# Fitting an antibody to a small helical protein from a sea squirt

Near the end of one helix in our target sits a phenylalanine, offering a broad, oily ring to a binding partner. The target is coiled-coil-helix-coiled-coil-helix domain-containing protein 7 from Ciona intestinalis, and the binder is an antibody Fv. Every structure and outcome here is a computed prediction, untested by experiment.

Target sequence: MAGKKTTNYFNRDVNPCVEEQKESIACLEGNNYKKDKCNIPFANYQECVGFWKNVSRKRNQQGIQPAIPTLSEQEQIKRFLGDKLPYIALSDS

Starting antibody: VH: EVKLQQSGAELVKPGASVKLSCTASGFDIIKSYMHWVKQRPGQGLEWIGRIFAYFGIIKYDPKFQGKATITVDMYSNIAYLRLTSLTSEDTAVYYCGRKLGLILLDLWGAGTTVTVSS VL: DIELTQSPSSVPVTLGESVSISCRSSTSYDDDGGPTTVYWFLQRPGQSPQLLIYYNNARQSGVSDRFSGSGSGTDFTLRISRVEAGDFGVYYCLQPLNGLPTFGSGTKLEIK

Backbone model:
């Protein structure tokens, strides 16, 4: 059953890609769960996950804590990179 | 004009090293992934590695670990590929390319031919 | 671990014909990892590769609508309708597996 999800399990403090994940799920729901209709949203979510995983790995190697960037740090990085971010960042609103 | 300008052909001896350059015009390499691809004469394309300059995050195909070193000069807007301990297997054309947002290798340089000759 | 097999390795084609080129991946990205996707490139003789299709079926800006991509799972196809002289060269698929791109073996499209 594709039921409701509580927002408490999907926030950027633990998942930098929460909105991108929501978009991939929404695409499936809107296309009768046909995955081949959702290549772009899936790719976007995967690129988002890969990007922040690499950033976190680099920060951990450098001794920076927390390894996963804080929300403030995430916004600074996204603002600096702008349209060069390797995925399409989606707004929380 | 958005382009990637690669350095000229190299004729080098076995055992030597070479450093190839790829100059970006019309965009800032600090904010992009820069990729390198190898193509031996008459053969297919092999991905070598990439760098994301802003974070200094580098990834190589394991077969090029120890052979290739990717660096950038953000002030000059140049990406580099250094190849060491050259052998005849390194004779190839080397391409640079970029990733723009989601789109991988949307822009390529013209390639630099490296010939390793004894 | 990961292989991208293209078939045929070479295909002779008459101008005006349509042709399909196949790319098969050794891995499918299961449902938890998302679908496997491929890019398609054309390398004309003496030139650097040119991006045609990304994420299976999205056409790059400036690329003719005679090129279309399809497929899912492990099987992907590039279709070229009404082949023109500028379409001859080697076609490569590429799979961007977790930022470790892998090129296919190549398919040469040559004049019959």
């Amino acid at each position: 059953m594709a039921g409701k999800k509580t927002t408490n399990y999907f926030n950027r403090d633990v998942n930098p890609c929460v909105e991108e994940q929501k978009e991939s799920i929404a695409c499936l729901e809107g296309n009768n769960y046909k995955k081949d209709k959702c290549n772009i949203p899936f790719a976007n979510y995967q690129e988002c996950v890969g990007f922040w995983k690499n950033v976190s790995r680099k920060r951990n190697q450098q001794g920076i804590q927390p390894a996963i960037p804080t929300l403030s740090e995430q916004e600074q990085i996204k603002r600096f990179l702008g349209d060069k971010l390797p995925y399409i960042a989606l707004s929380d609103s | 004009e958005v382009k990637l300008q690669q350095s000229g052909a190299e004729l080098v001896k076995p055992g030597a090293s070479v450093k190839l350059s790829c100059t970006a015009s019309g965009f800032d390499i600090i904010k992009s992934y820069m990729h390198w691809v190898k193509q031996r004469p008459g053969q297919g394309l092999e991905w070598i590695g990439r760098i994301f300059a802003y974070f200094g995050i580098i990834k190589y195909d394991p077969k090029f670990q120890g052979k290739a070193t990717i660096t950038v000069d953000m002030y000059s807007n140049i990406a580099y590929l250094r190849l060491t301990s050259l052998t005849s297997e390194d004779t190839a054309v080397y391409y640079c390319g970029r990733k723009l947002g989601l789109i991988l290798l949307d822009l390529w340089g013209a390639g630099t031919t490296v010939t390793v000759s004894s | 671990d990961i292989e991208l097999t293209q078939s045929p390795s070479s295909v002779p084609v008459t101008l005006g014909e349509s042709v399909s080129i196949s790319c098969r991946s050794s891995t499918s990205y299961d449902d938890d990892g998302g679908p496997t996707t491929v890019y398609w490139f054309l390398q004309r003789p003496g030139q650097s590769p040119q991006l045609l299709i990304y994420y299976n079926n999205a056409r790059q800006s400036g690329v003719s609508d005679r090129f279309s991509g399809s497929g899912s799972g492990t099987d992907f196809t590039l279709r070229i309708s009404r082949v023109e002289a500028g379409d001859f060269g080697v076609y490569y698929c590429l799979q961007p597996l977790n930022g470790l791109p892998t090129f296919g073996s190549g398919t040469k499209l040559e004049i019959k």

Antibody residues are labelled VH or VL and numbered sequentially along each chain; unlabelled residues belong to the target. That phenylalanine is Phe80, and VH loops initially cover it along with Phe51, Ile77 and Leu81. Each round modifies the parent, meaning the best design so far.

## Round 1: VH Gly101→Asp

This CDR-H3 glycine grazes Leu85 and Pro86 in a target loop. With aspartate, predicted binding is much weaker, and no reliable complex emerges. Nearby Asp83 may repel the added negative charge. Glycine stays.

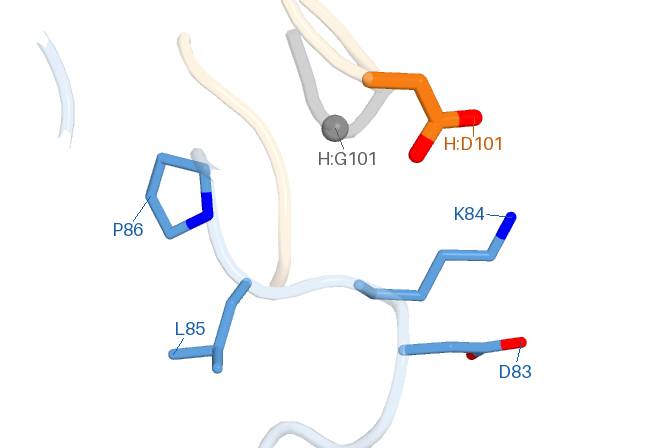
VH Gly101→Asp beside Asp83, Leu85 and Pro86, with the old side chain gray, the new one orange and target residues blue. Throughout, dashed lines are the polar contacts of just the one model drawn; the text counts only contacts that most of the models share.

## Round 2: VH Ile57→Leu

In CDR-H2, VH Ile57 rests against the helical residues Asn54, Val55 and Lys58. The substitution is expected to help, and the variant becomes the parent. Leucine keeps Asn54 and Lys58, while VH Lys99 gains packing against Pro86. Branching farther from the backbone may suit this helix face.

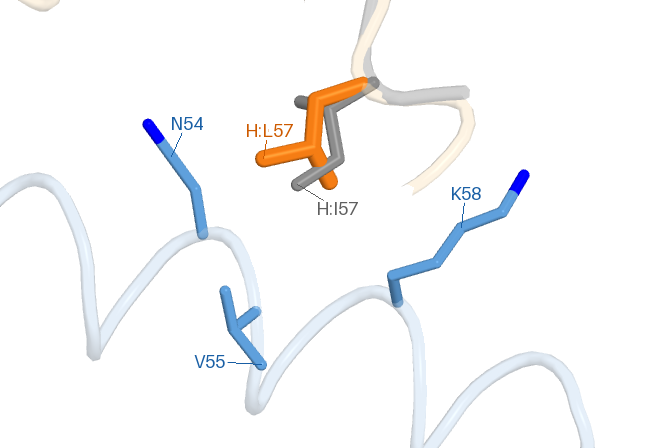
VH Ile57→Leu with Asn54, Val55 and Lys58.

## Round 3: VH Phe55→Tyr, VL Gly34→His and VL Asn98→Leu

VH Phe55 contacts Phe51, Val55 and Ile77. VL Gly34 brushes Gln46, and VL Asn98 skims Glu47, Gly50 and Phe51. The combination is expected to be a much weaker binder and is dropped. With no dependable pose and three changes, this round cannot assign blame.

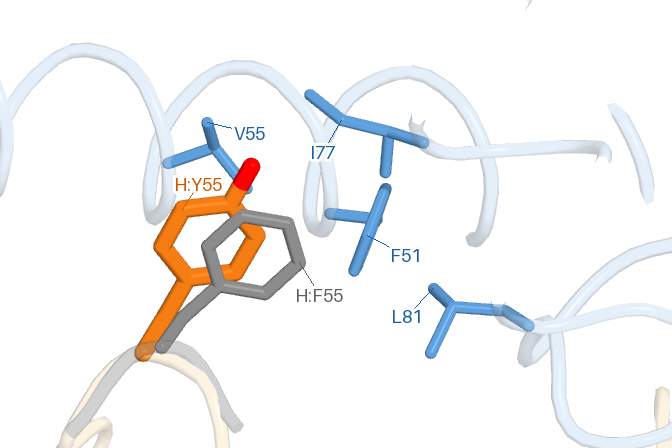
VH Phe55→Tyr among Phe51, Val55, Ile77 and Leu81.

## Round 4: VH Phe55→Tyr

Now the ring facing Phe51, Val55 and Ile77 gains a hydroxyl as the only change. Predicted binding is far weaker, again without a trustworthy pose, so the parent stands. This hydrophobic patch probably offers the hydroxyl neither room nor a partner. That substitution could account for round 3 by itself.

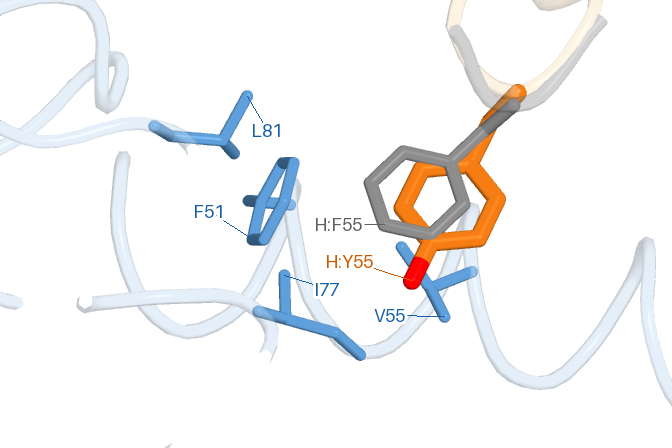
VH Phe55→Tyr alone, with Phe51, Val55, Ile77 and Leu81.

## Round 5: VH Lys99→Trp

This CDR-H3 lysine forms a salt bridge with Glu47 and leans on Pro86. Tryptophan is expected to hurt badly and is discarded. The antibody no longer settles convincingly on the target, plausibly because a bulky neutral ring cannot pair with Glu47's charge.

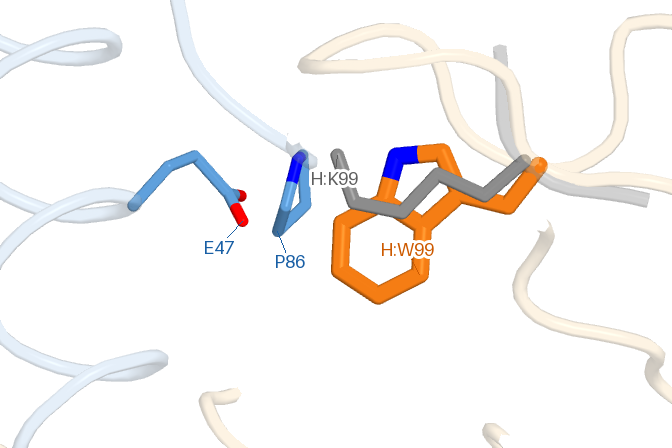
VH Lys99→Trp laid onto the parent's pose, near Glu47 and Pro86.

## Round 6: VH Tyr54→Phe

VH Tyr54, in CDR-H2, lies against Phe80. Without its hydroxyl, the design is expected to be a weaker binder, so tyrosine stays. The ring still meets Phe80, but VL Tyr55 loses a hydrogen bond to Glu47, hinting at a small shift across the interface.

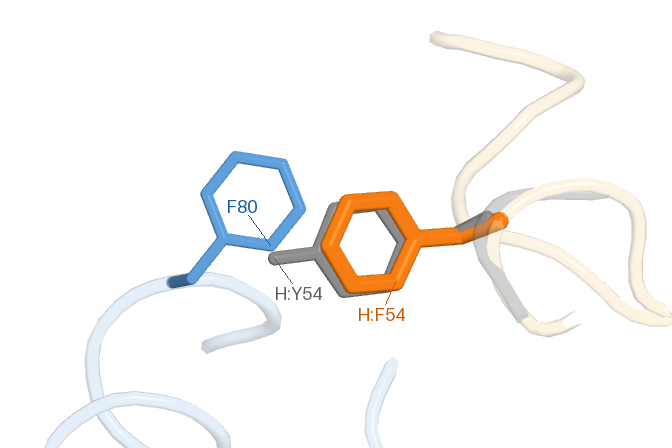
VH Tyr54→Phe next to Phe80.

## Round 7: VH Tyr54→Ala, VH Gly56→Arg and VL Tyr54→Asn

VH Tyr54 touches Phe80, the VH Gly56 backbone hydrogen-bonds to Lys58, and framework residue VL Tyr54 covers Ile40. Together the substitutions are expected to hurt severely, and none is kept. No credible pose remains. Losing two rings or putting a positive charge near Lys58 could each contribute.

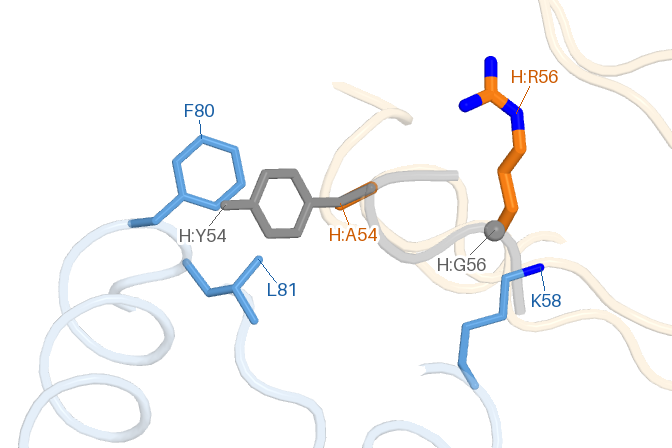
VH Tyr54→Ala and VH Gly56→Arg with Lys58, Phe80 and Leu81.

## Round 8: VH Phe55→Leu

We return to the ring against Phe51, Val55 and Ile77. With leucine, predicted binding is stronger, making this the new parent. Leucine itself retains only Phe51, but VH Tyr54 now reaches Ile77 and Leu81, and VH Ile30 meets Phe80. Although two CDR-H3 contacts go, a smaller hydrophobic side chain seems to let its neighbours settle closer.

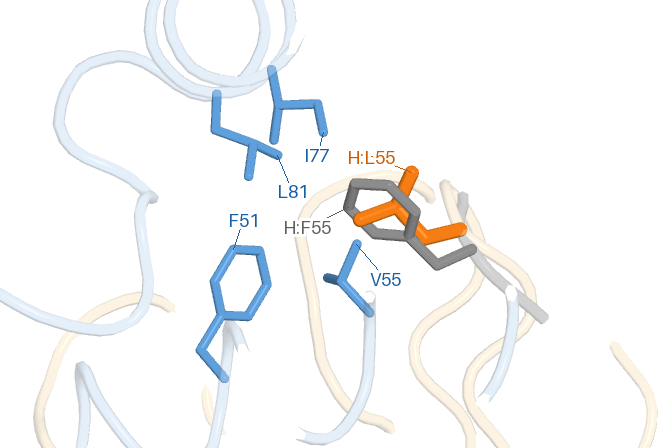
VH Phe55→Leu with Phe51, Val55, Ile77 and Leu81.

## Round 9: VH Gly101→Arg, VL Asp31→Glu and VL Gly99→Asp

VH Gly101 lightly touches Lys84, Leu85 and Pro86; neither VL residue makes steady contact. Predicted binding is about the same, and the parent stays.

The arginine lies along Asp83 and Ile88 and hydrogen-bonds to the backbone of Leu85 and Tyr87. VL Glu31 pairs with Lys53, and VL Asp99 hydrogen-bonds to Asn54. Losses at Phe80, Lys84 and Pro86 may cancel these gains.

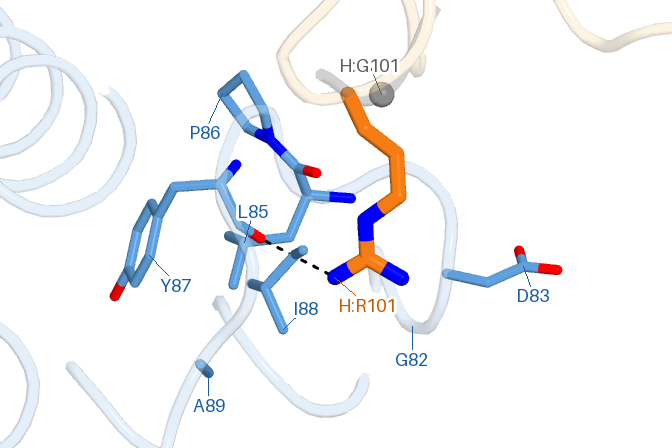
VH Gly101→Arg along Asp83, Leu85, Tyr87 and Ile88.

## Round 10: VH Leu100→His

This CDR-H3 leucine sits against Lys84. Histidine is expected to hurt and is not carried forward. It still touches Lys84, but VH Lys99 loses its hydrogen bond to the Pro86 backbone, and contacts with Ile77 and Phe80 thin out. The polar ring may nudge the loop out of position.

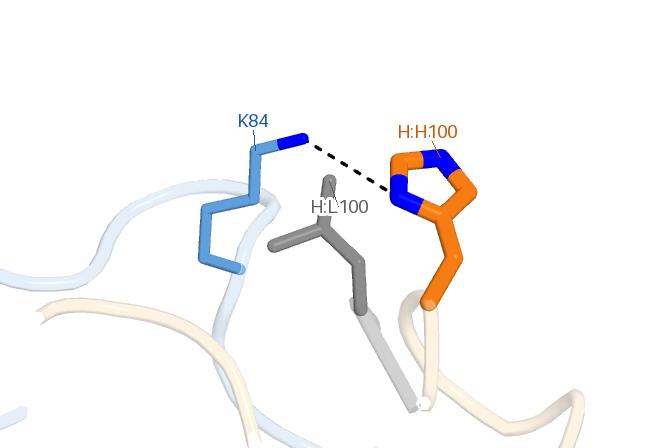
VH Leu100→His beside Lys84.

## Round 11: VH Leu57→Val

In the current parent, VH Leu57 spans Asn54, Val55 and Lys58. The valine variant is expected to be a much weaker binder, so leucine remains. Valine reaches only Asn54, and two hydrogen bonds vanish: VH Gly56 to Lys58 and VL Asn57 to Asn39. It is probably too short for this spot.

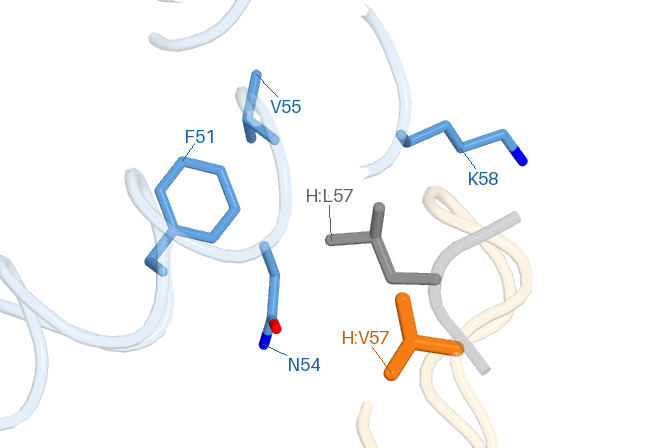
VH Leu57→Val with Phe51, Asn54, Val55 and Lys58.

## Round 12: VH Tyr54→Phe

Since round 8, VH Tyr54 has contacted Ile77 and Leu81 as well as Phe80. Removing the hydroxyl in this setting makes predicted binding much weaker, and the parent is retained. Phenylalanine loses Ile77, suggesting that tyrosine's extra reach matters, though one contact hardly explains so large a drop.

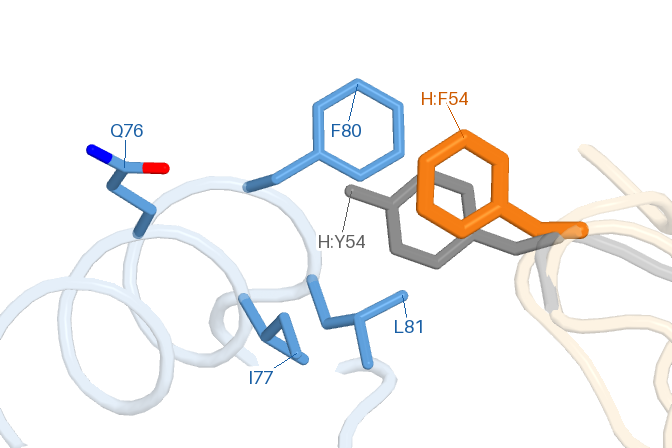
VH Tyr54→Phe with Ile77, Phe80 and Leu81.

## Round 13: VL Gly34→Phe, VL Asn56→Thr and VL Pro101→Ala

VL Gly34 only brushes Gln46, VL Asn56 grazes Asn39, and VL Pro101 has no lasting target contact. The trio is expected to hurt and is set aside. The new phenylalanine covers Tyr45, Gln46 and Val49, while the other two add nothing. VH Lys59 also ends up near Arg57, a possible repulsion, but the cause is unresolved.

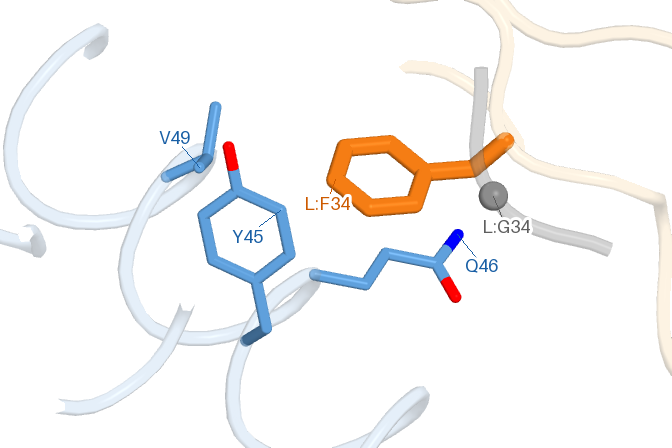
VL Gly34→Phe with Tyr45, Gln46 and Val49.

## Round 14: VH Ser32→His, VL Gly34→Phe and VL Gly99→Asp

VH Ser32 and VL Gly99 lack steady contacts, and VL Gly34 just reaches Gln46. This design is expected to be a stronger binder and takes over as parent.

VL Phe34 again covers Tyr45, Gln46 and Val49, VL Asp99 hydrogen-bonds to Asn54, and VH His32 skims Lys84. VH Leu102 gains Asn44 and Tyr87 as VH Leu100 leaves Lys84. Broader coverage may be the reason, but no single substitution can take credit.

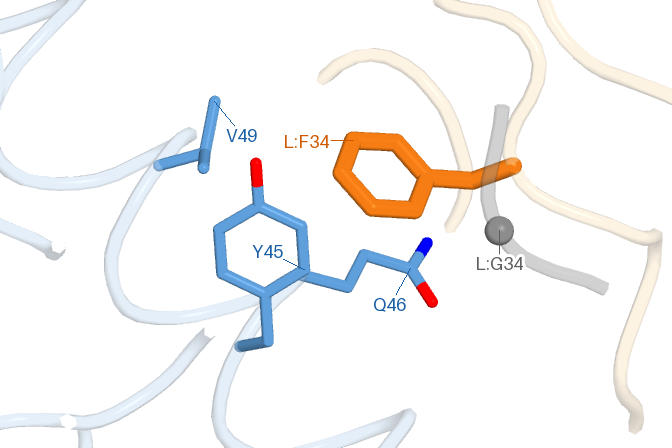
VL Gly34→Phe against Tyr45, Gln46 and Val49.

## Round 15: VL Asn56→Thr

This CDR-L2 asparagine makes glancing contact with Asn39. Predicted binding is essentially unchanged, so the parent stays. Threonine touches Asn39 just as lightly, suggesting that either small polar residue serves at this edge.

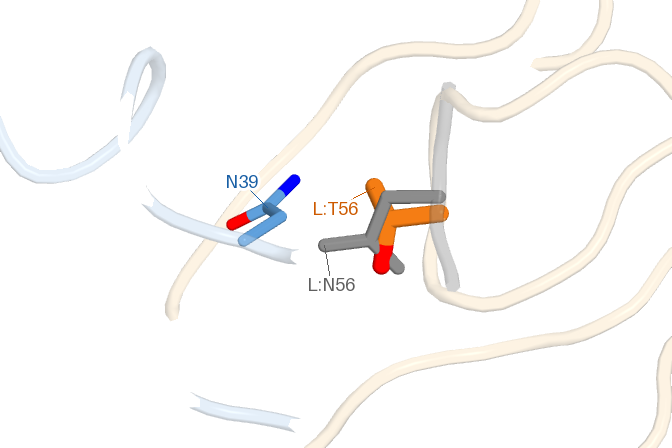
VL Asn56→Thr near Asn39.

## Round 16: VL Asp31→Glu

VL Asp31, in CDR-L1, brushes Lys5. Lengthening it is expected neither to help nor to hurt, and aspartate is kept. Glutamate finds no steady partner, so its round 9 salt bridge apparently depends on context. Elsewhere, VL Asp99 pairs with Arg57 without evident benefit.

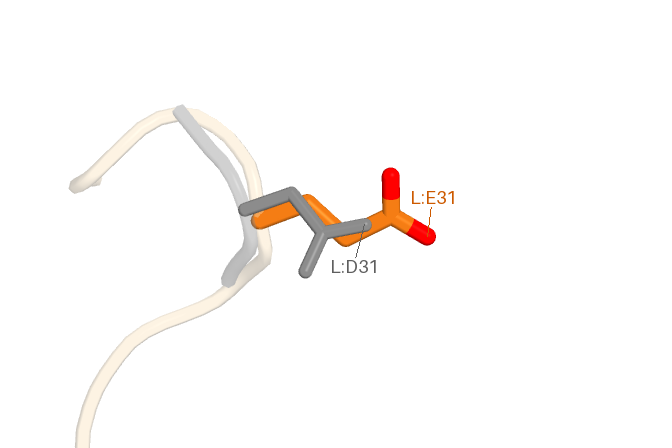
VL Asp31→Glu, with no target residue close enough to draw.

## Round 17: VH Tyr54→Met

The tyrosine still bridges Ile77, Phe80 and Leu81. Methionine is expected to hurt greatly and is passed over. It trades Ile77 for Lys84, while VH Ile30 and VH Lys31 both lose hold of Phe80, including a hydrogen bond to its backbone. A flexible chain probably cannot support this cluster as tyrosine does.

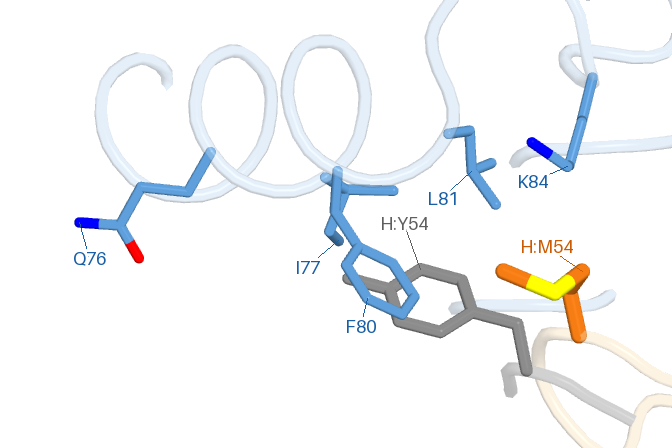
VH Tyr54→Met with Ile77, Phe80, Leu81 and Lys84.

## Round 18: VH Phe52→Tyr

This CDR-H2 ring nestles against Phe51 and Leu81. With tyrosine, predicted binding is far weaker, and the parent stands. The ring exchanges Leu81 for Pro86, VH Leu55 loses Ile77, and VL Tyr55 loses packing against Glu47. Accommodating the hydroxyl likely disturbs the hydrophobic centre, outweighing new polar contacts to Gln46 and Arg57.

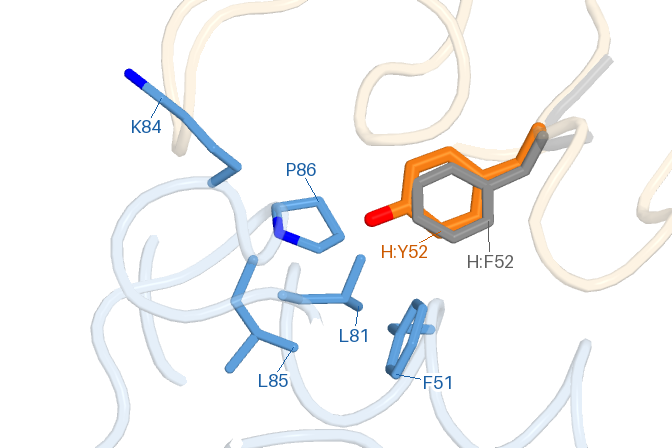
VH Phe52→Tyr with Phe51, Leu81 and Pro86.

## What this target wants

The best design comes from round 14. It carries VH Ser32→His, VH Phe55→Leu, VH Ile57→Leu, VL Gly34→Phe and VL Gly99→Asp. It is expected to be a much stronger binder than the start, and its interface is modelled with confidence.

Final antibody: VH: EVKLQQSGAELVKPGASVKLSCTASGFDIIKHYMHWVKQRPGQGLEWIGRIFAYLGLIKYDPKFQGKATITVDMYSNIAYLRLTSLTSEDTAVYYCGRKLGLILLDLWGAGTTVTVSS VL: DIELTQSPSSVPVTLGESVSISCRSSTSYDDDGFPTTVYWFLQRPGQSPQLLIYYNNARQSGVSDRFSGSGSGTDFTLRISRVEAGDFGVYYCLQPLNDLPTFGSGTKLEIK

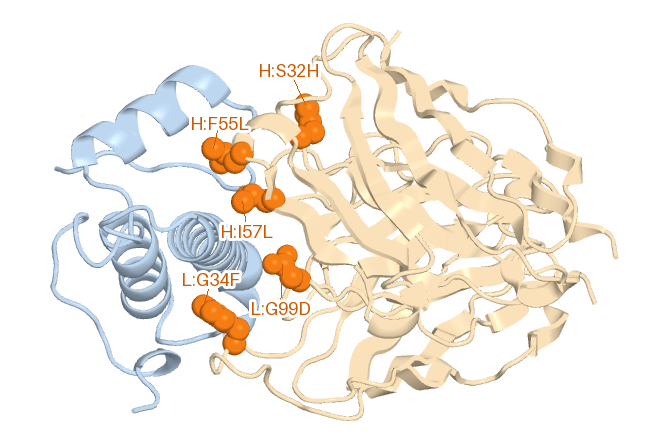
The final complex, with the target pale blue, the binder pale orange and side chains that differ from the start as orange spheres.

The predictions favor a closely fitted CDR-H2 over the hydrophobic surface of Phe51, Val55, Ile77, Phe80 and Leu81. That means phenylalanine at VH 52, tyrosine at VH 54, and leucine at VH 55 and VH 57. Around this centre, they favor keeping VH Lys99 paired with Glu47, along with the backbone-mediated hydrogen bonds from VH Lys31 to Phe80 and VH Gly56 to Lys58. An aromatic ring at VL 34 and an aspartate at VL 99 extend the interface, though their support comes only as a package with VH His32.

The predictions argue against adding hydroxyls at VH 52 or VH 55, replacing VH Tyr54, shortening VH Leu57, and putting tryptophan at VH 99, histidine at VH 100 or aspartate at VH 101. Conservative changes are tolerated at the rim, at VL 31 and VL 56, but in the centre a single oxygen atom can greatly change predicted binding.